Substitutions in a nanobody modelled against YiaD

Target, inner membrane lipoprotein YiaD from Capnocytophaga ochracea (possibly a single domain): MDRTYFKTGSDELTEGSEQQLKNIVAILKAYPKAAIRLGGYTDNTGSVEGNKKLSERRANSVLNKLVALGANKAQLSAQGYGAEHPLCPANDTPECKAKNRRIDIRLTAK

Starting nanobody, numbered sequentially along the chain: QVQLVESGGGLVQPGRSLRLSCAASGYIIDINLMAWYRQAPGKQRELVASILIDGTTKYADSVKGRFTISRDNGKNTVYLQMNSLKPEDTAVYYCNVNFGEYWGQGTQVTVSS

Predicted structure:
């Protein structure tokens, strides 16, 4: 499989999350033909449509932060998937739900 | 979770060589990118070298010709061969895989006379 799959542990920037964003920017600059898609996901709390919009807003927020750190917007795309593809399908405990609330990163061109 | 363990650092004189290793373990499905970064005191972490699954490599200008990144075929291990070390190479070196947010403790490289 040629795609890269990453999890972010939070919807909020922490020191570690900002370092991850800077790392992404550095790689995108080193590989100007590469492109990535940021995929947003939620737990199963809320409506299907609401979760899709929320997850897309979170993915776009990460995209905007990457651009602010110097990434080329042409190399980036963002999409919200809502509660689709849960990593923890039970969606039952706070810990399980937290695993499902994520941003993944896929390499779409190289 | 993903664990990254860097090793091979040390204190060496200018002009000497070191070989860094990084083992990645834990929940990693596919590794398409491995990279070495370094961070000197008071500086931002910088990309040093990267290698894609197809063997394509990229290097920072400051290390080009002196450092070589490689990976073990079929394993989750990346190496950095560092030749002709300079005091300016002094830093903690970190590996990273697939744009991940996880970092290990890093390995200290100190180049001084």
């Amino acid at each position: 499989m040629d795609r890269t799959y990453f999890k972010t542990g939070s919807d909020e920037l922490t020191e570690g999350s900002e370092q991850q964003l800077k790392n992404i920017v550095a790689i995108l600059k080193a590989y100007p033909k590469a492109a990535i898609r940021l995929g947003g996901y939620t737990d199963n709390t809320g409506s299907v449509e609401g979760n899709k919009k929320l997850s897309e807003r979170r993915a776009n927020s990460v995209l905007n932060k990457l651009v602010a750190l110097g990434a080329n917007k042409a190399q980036l795309s963002a999409q919200g998937y809502g509660a689709e593809h849960p990593l923890c399908p039970a969606n039952d405990t706070p810990e399980c739900k937290a695993k499902n609330r994520r941003i993944d990163i896929r390499l779409t061109a190289k | 979770q993903v664990q990254l363990v860097e090793s091979g650092g040390g204190l060496v004189q200018p002009g000497r060589s070191l070989r860094l290793s990084c083992a990645a373990s834990g929940y990693i499905i596919d590794i398409n990118l491995m990279a070495w970064y370094r961070q000197a005191p008071g500086k931002q972490r910088e990309l040093v070298a990267s290698i894609l699954i197809d063997g394509t490599t990229k290097y920072a200008d400051s290390v080009k010709g002196r450092f070589t990144i490689s990976r073990d075929n079929g394993k989750n291990t990346v190496y950095l061969q560092m030749n002709s070390l300079k005091p300016e190479d002094t830093a903690v070196y970190y590996c990273n895989v697939n744009f991940g947010e996880y970092w290990g403790q890093g390995t200290q490289v100190t180049v001084s006379s």

All structures and binding effects described here were predicted by computation, and none was measured in a laboratory.

(1) With G100Y, predicted binding came out about equal to that of the starting nanobody. G100, in CDR3, had only grazed Q20 and N23 on a target helix. The tyrosine made a backbone hydrogen bond to Q20, but the pose shifted and the binder's framework residue R45 lost its packing against target Q19. The gain and loss may have offset each other. The starting sequence remained the working design.

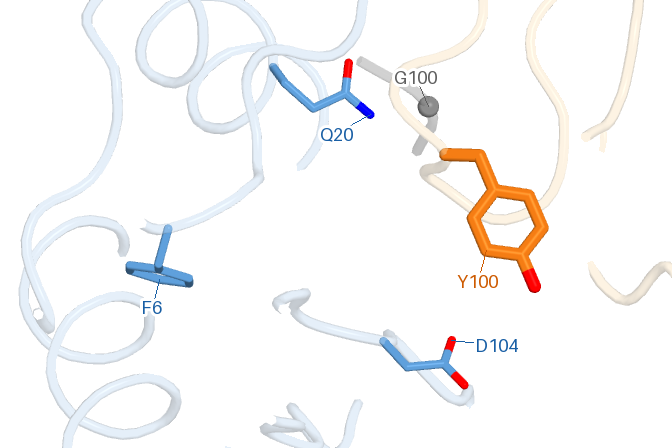
G100Y near target F6, Q20 and D104, with the old side chain in gray, the new one in orange and target residues in blue. Dashes in these pictures mark polar contacts in a single prediction; some don't hold up in repeat predictions, and the text doesn't count them.

(2) With F99Y, the nanobody was predicted to rank far below the working design. F99, in CDR3, had formed a backbone hydrogen bond to target Q20 and packed against I24 and I27 of the helix and I36 and I105 of the strands. The variant could not be placed reliably on the target. Tyrosine adds only a hydroxyl, which would probably be costly to bury among isoleucines that offer it no hydrogen-bonding partner. F99 was retained.

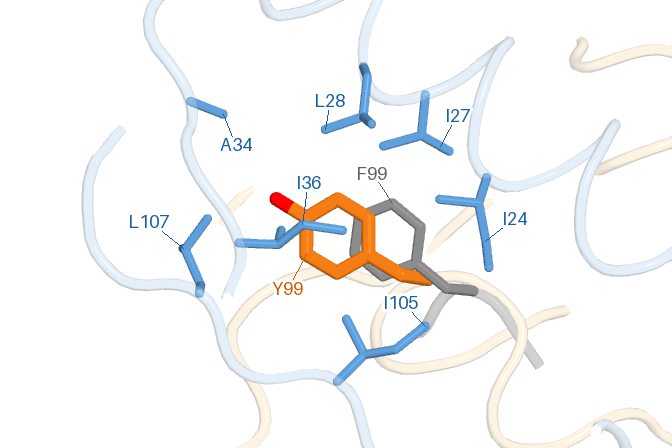
F99Y among target residues including I24, I27, I36 and I105.

(3) The computed verdict on S50Q was greatly reduced binding. S50, in CDR2, had both packed against and hydrogen-bonded to Y31, a target loop residue just beyond the helix. With glutamine, the complex had no dependable pose. Glutamine can also form hydrogen bonds, so its greater length was the likelier problem at such a close contact. The substitution was dropped.

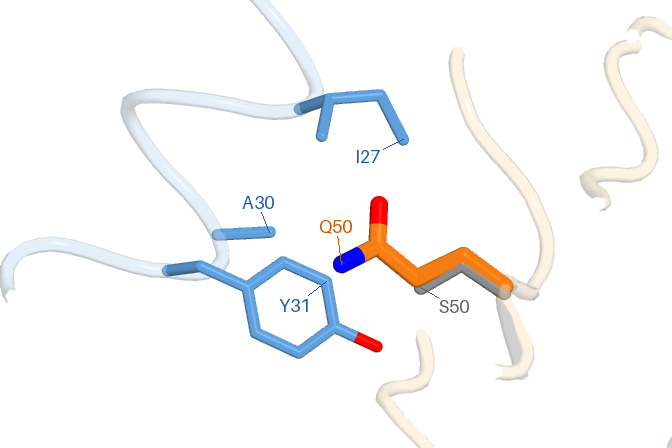
S50Q laid onto the earlier design's pose, beside target I27, A30 and Y31.

(4) With D30H, N96H and G100E together, modelled binding came out weaker than for the working design. In CDR1, D30 had barely reached target M1. In CDR3, N96 had hydrogen-bonded to target N23, while G100 lay loosely against Q20 and N23. The variant's placement was too uncertain to assign new contacts. Disruption of the N96 hydrogen bond was one plausible cause, but the three effects could not be separated, and none of the substitutions was kept.

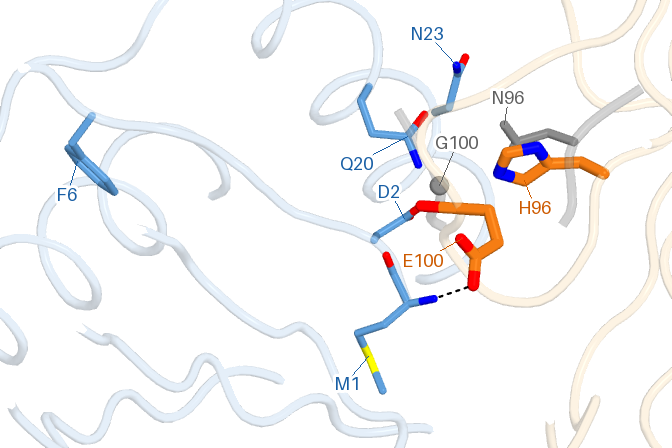
G100E and N96H with target M1, D2, F6, Q20 and N23.

(5) With E101R, the nanobody likely ranked above the working design in predicted binding. E101, in CDR3, had packed against target Q20. The arginine instead lay against R3 and Y5 near the target's N terminus, while binder R45 lost its contact with Q19. Its long side chain may have reached a surface that glutamate could not, although no salt bridge appeared to account for a benefit from the reversed charge. This variant became the working design.

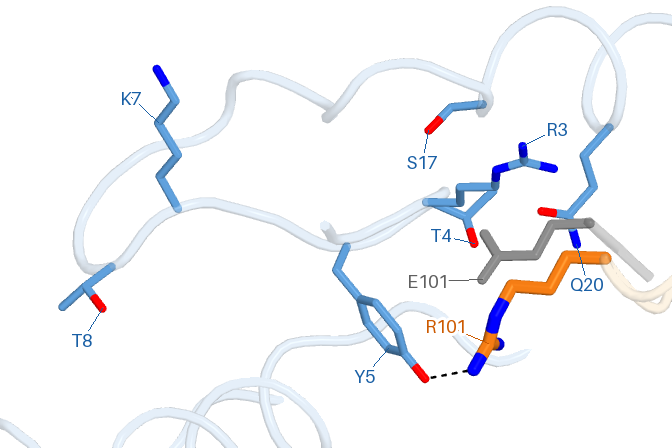
E101R with nearby target residues, including R3, Y5 and Q20.

(6) The predicted verdict on S50Y was much weaker binding. The serine had packed against target Y31 and bonded to it through both backbone and side chain, whereas the tyrosine variant gave no trustworthy pose. Tyrosine keeps a hydroxyl but carries it at the end of a bulky ring. As with glutamine, the result suggested too little room beside Y31, and S50 stayed.

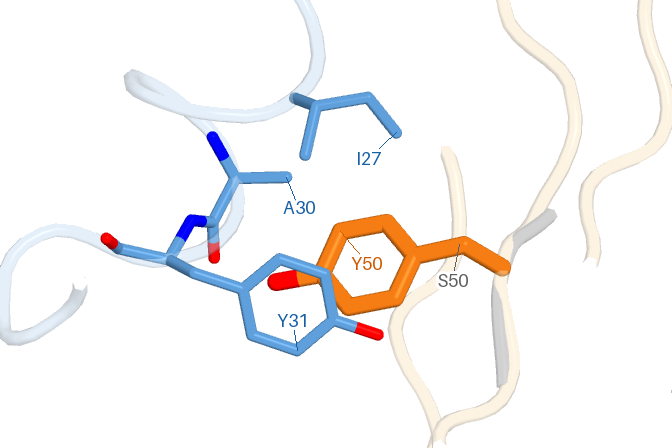
S50Y superimposed on the earlier design's pose, with target I27, A30 and Y31.

(7) With T56S, binding was computed to be weaker than for the working design. This CDR2 position made only glancing contact with target Y31, both as threonine and as serine. Removing the methyl group was accompanied by a shift in pose, but the contacts did not explain the decline. The substitution was not carried forward.

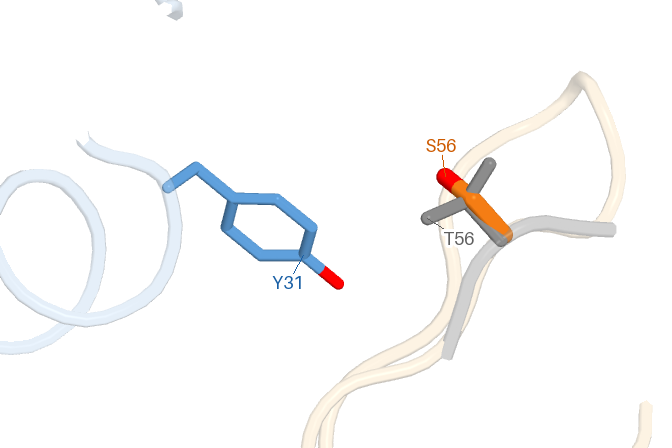
T56S beside target Y31.

(8) With L33I, the binder was expected to rank below the working design. Both leucine and isoleucine at this CDR1 position packed against I27 on the target helix, but in the variant binder R101 no longer packed against target R3. The two side chains are equally large and similarly hydrophobic, which pointed to shape as the cause, since isoleucine branches closer to the backbone. L33 was retained.

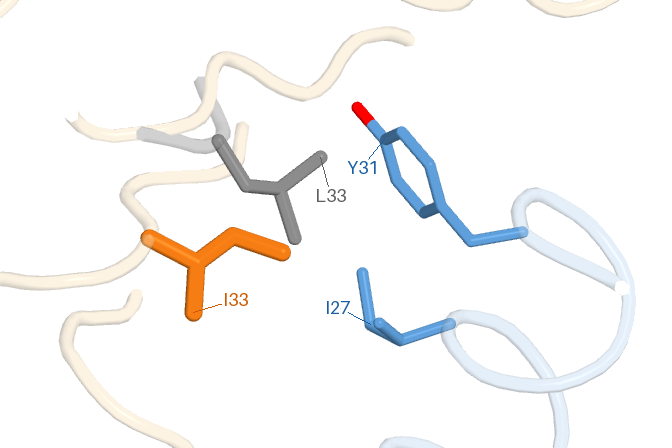
L33I next to target I27 and Y31.

(9) The modelled verdict on G100D was essentially unchanged binding. Like the glycine, the aspartate only brushed target Q20, and its charge found no partner. Together with the tyrosine result, this suggested that position 100 lay at a tolerant edge of the interface. The working design stayed as it was.

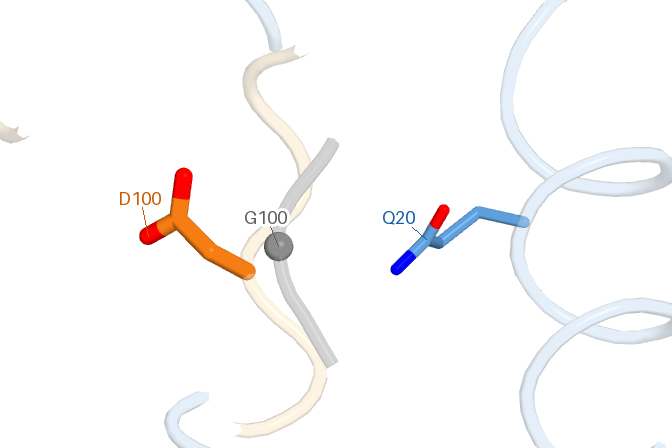
G100D near target Q20.

(10) With T57N, predicted binding came out about level with the working design. T57, in CDR2, had been in marginal contact with target Y31, and so was the asparagine. Exchanging one small polar side chain for another apparently mattered little here, and the substitution was not adopted.

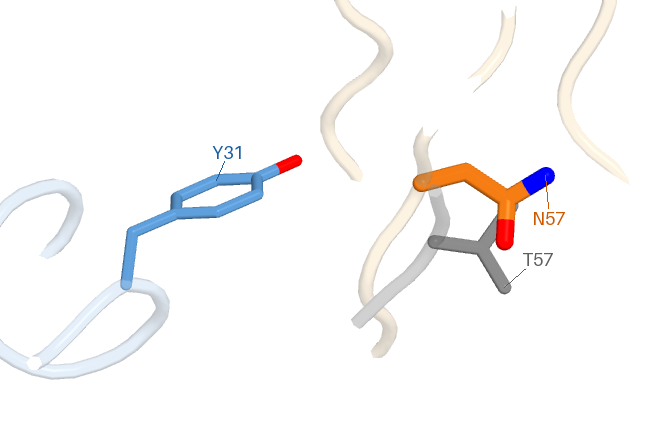
T57N and target Y31.

(11) With T57L, the nanobody fell far below the working design in predicted binding. The threonine had scarcely touched target Y31, yet the leucine variant had no reliable pose. So slight a contact did not explain the loss. Because asparagine had been tolerated, the position may have needed a polar residue, perhaps to support the conformation of CDR2. T57 was kept.

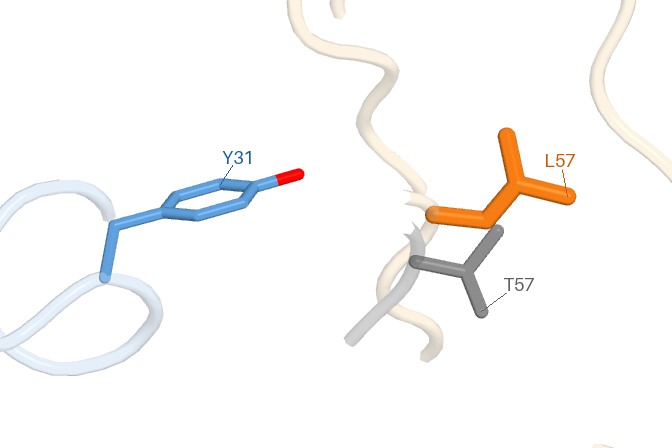
T57L and target Y31.

(12) The computed verdict on F99Y, now made alongside R101, was sharply reduced binding. The phenylalanine had still occupied the patch formed by target I24, I27, I36 and I105, with its backbone bonded to Q20, and the tyrosine again left the pose unresolved. Seeing this in a second background strengthened the inference that the patch disfavored a polar group on the ring. F99 remained.

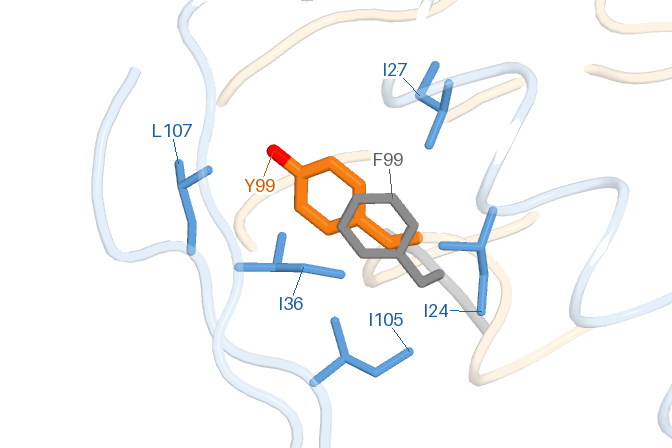
F99Y with target I24, I27, I36, I105 and L107.

(13) With N32D, K58Y and G100S together, predicted binding came out far stronger than for the working design. In CDR1, N32 had only skimmed target L107, whereas D32 packed against L107 and K110 and formed a salt bridge with that lysine. In CDR2, K58 had packed against target A30 and Y31, while Y58 lay against A26 and A30, whose small side chains could leave room for a flat ring on the helix. S100 made no steady contact, losing the glycine's faint one with Q20.

The pose also shifted. Binder L33 gained packing against target Y31, Q44 met Q19, and R45 formed a backbone hydrogen bond to N23. The binder's L47, F99 and R101 respectively lost packing on A26, the backbone bond to Q20 and packing on R3. The salt bridge and the aromatic packing were both plausible contributors, but no substitution was tested alone. All three entered the working design.

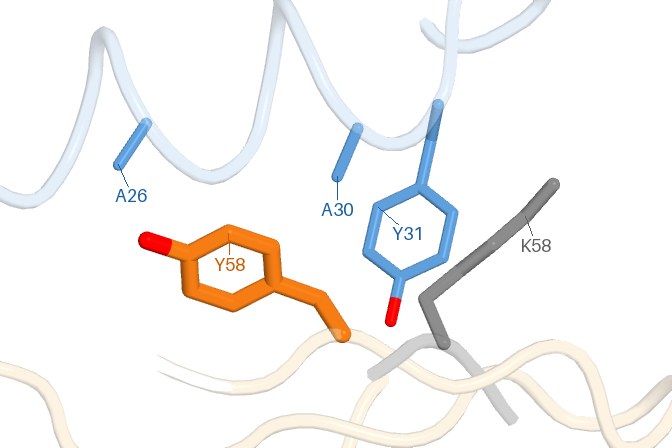
K58Y against target A26, A30 and Y31.

(14) With S50V, the binder was predicted to rank far below the working design. The serine's hydrogen bonds and packing with target Y31 gave way to valine packing against I27. In the shifted pose, binder D30 and D32 formed salt bridges with target R106, but D32 left K110 and L33 left I27. Valine is compact but has no hydroxyl, so the three replacements tried here together suggested a need for both small size and hydrogen bonding. S50 was retained.

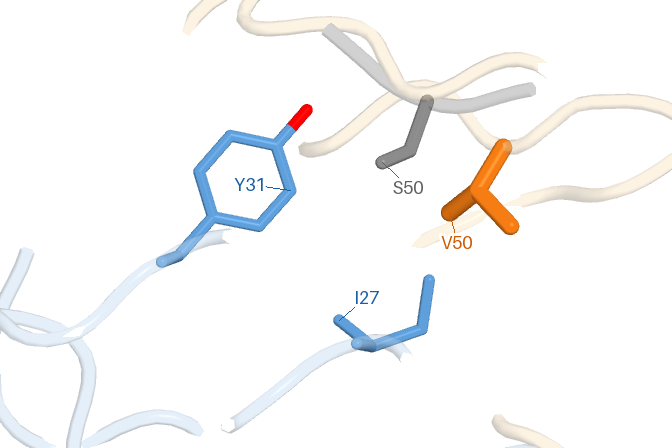
S50V between target I27 and Y31.

(15) The predicted verdict on R101G was reduced binding. In the working design, R101 now packed against target L87 and formed a salt bridge with D104, despite lying near the like-charged R102. Glycine lost these contacts and only grazed D2 and Q20. As the pose moved, binder L47, Y58 and W103 gained packing on target A26, Y31 and N23 respectively, while D32 lost packing on K110, L33 on Y31 and Q44 on Q19. The arginine's reach and charge probably helped hold this side of the interface, and it was kept.

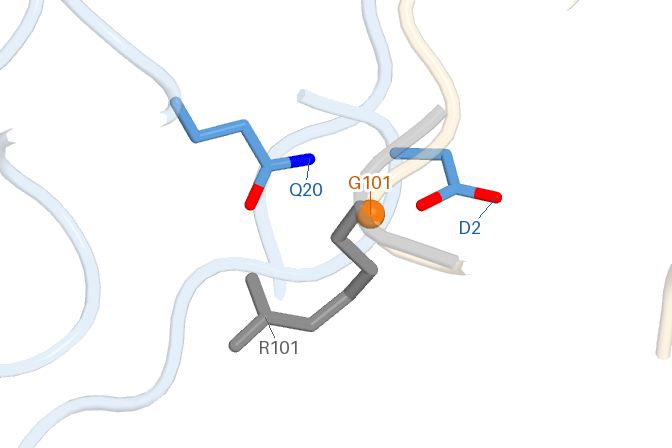
R101G with target D2 and Q20, the old binder laid onto the new pose.

(16) With T56S, made this time in the background from design 13, modelled binding came out stronger than for the working design. T56 had by then come to pack against target Y31 and form a backbone hydrogen bond with it. Serine kept the bond and gave up the packing, while binder Q44 gained contact with target G16. The same substitution had lowered predicted binding in design 7, when the position barely met Y31, so the smaller side chain may have been useful only once CDR2 sat closer. This variant became the working design.

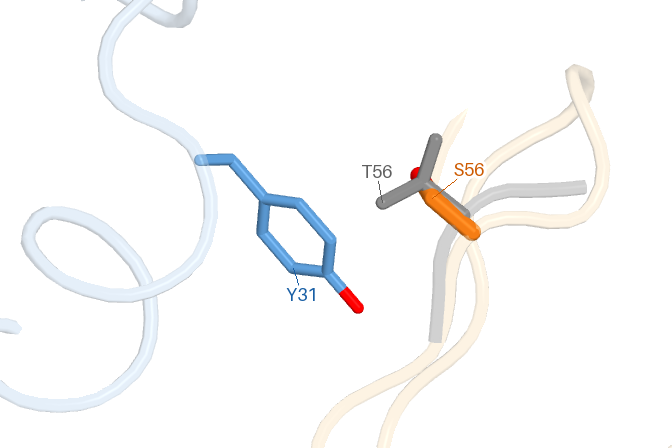
T56S adjacent to target Y31.

(17) With L33F, the nanobody was expected to rank far below the working design. Phenylalanine packed against target I27 as leucine had, but other interactions disappeared: binder R45 lost its salt bridge and W103 its hydrogen bond with target D2, and S56 lost its backbone bond to Y31. The larger ring may have disturbed the seating of the binder. As with isoleucine, hydrophobic contact alone seemed insufficient without leucine's shape, and L33 stayed.

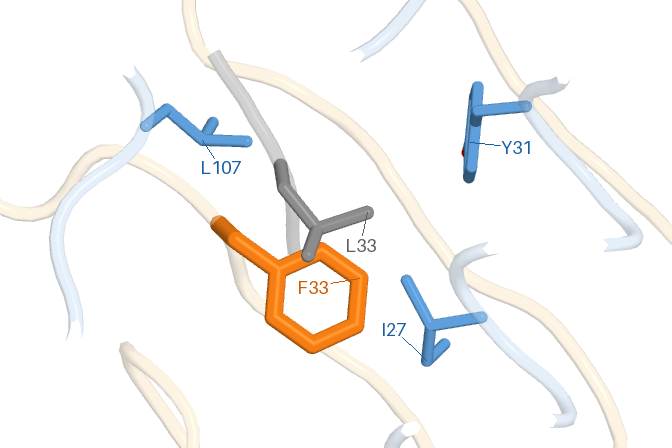
L33F with target I27, Y31 and L107.

(18) The computed verdict on L33I, I51K and Y58F together was greatly reduced binding. I33 still packed against target I27, and K51 in CDR2, like the isoleucine before it, hardly touched Y31. F58 kept the tyrosine's contact with A30 and backbone bond to Y31, but packed against Y31 in place of A26. The pose shifted, giving binder L47 contact with target A26, F99 a backbone bond to Q20 and R101 packing on Q20, while D32 lost both L107 and K110, including the salt bridge. L33I had been unfavorable alone in an earlier background, and lysine at the usually inward-facing position 51 could have disturbed the fold, but the loss could not be assigned to one substitution. None was kept.

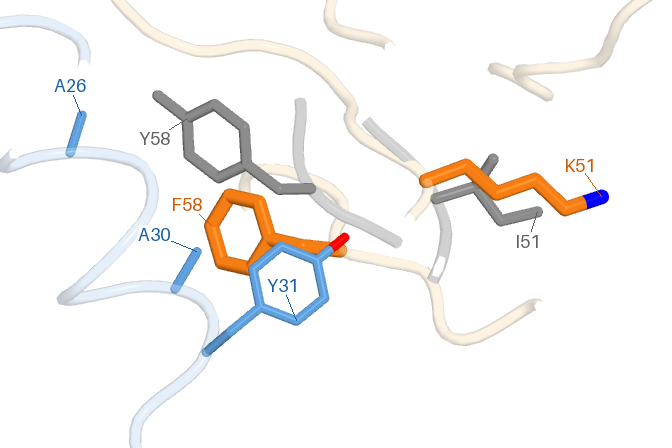
Y58F and I51K near target A26, A30 and Y31.

The best design overall was design 16, which carried N32D, T56S, K58Y, G100S and E101R. It ranked far above the starting nanobody in predicted binding, and its interface was modelled with confidence.

Final sequence: QVQLVESGGGLVQPGRSLRLSCAASGYIIDIDLMAWYRQAPGKQRELVASILIDGSTYYADSVKGRFTISRDNGKNTVYLQMNSLKPEDTAVYYCNVNFSRYWGQGTQVTVSS

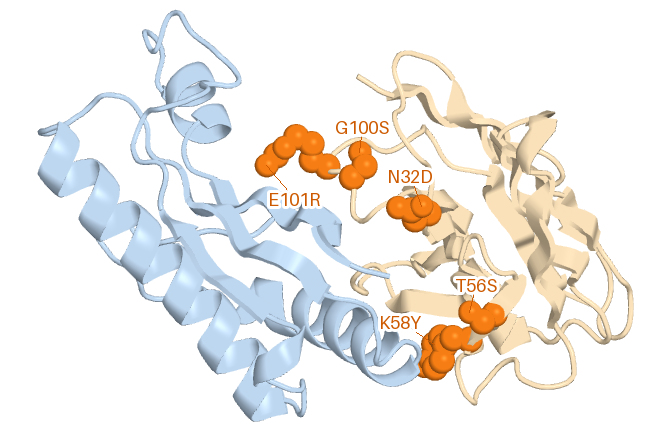
The whole final complex, with the target in pale blue, the binder in pale orange and the side chains that differ from the start as orange spheres.

Against this target, the predictions favored a closely fitted hydrophobic center, with phenylalanine at binder position 99 on target I24, I27, I36 and I105, and leucine at 33 on I27. Around target Y31 they favored a small hydrogen-bonding serine at 50 and, in the final background only, serine at 56. At the edges they favored arginine at 101, which ended up paired with target D104. Aspartate at 32, facing K110, and tyrosine at 58, over A26 and A30, were supported only as part of a combined change. Framework residues completed the modelled interface, with Y37, Q44, R45, E46 and L47 along the target helix and R45 and W103 at target D2, while position 100 accepted quite different side chains. The predictions argued against adding a hydroxyl at 99, a larger or nonpolar residue at 50, isoleucine or phenylalanine at 33, leucine at 57, and removal of the side chain at 101.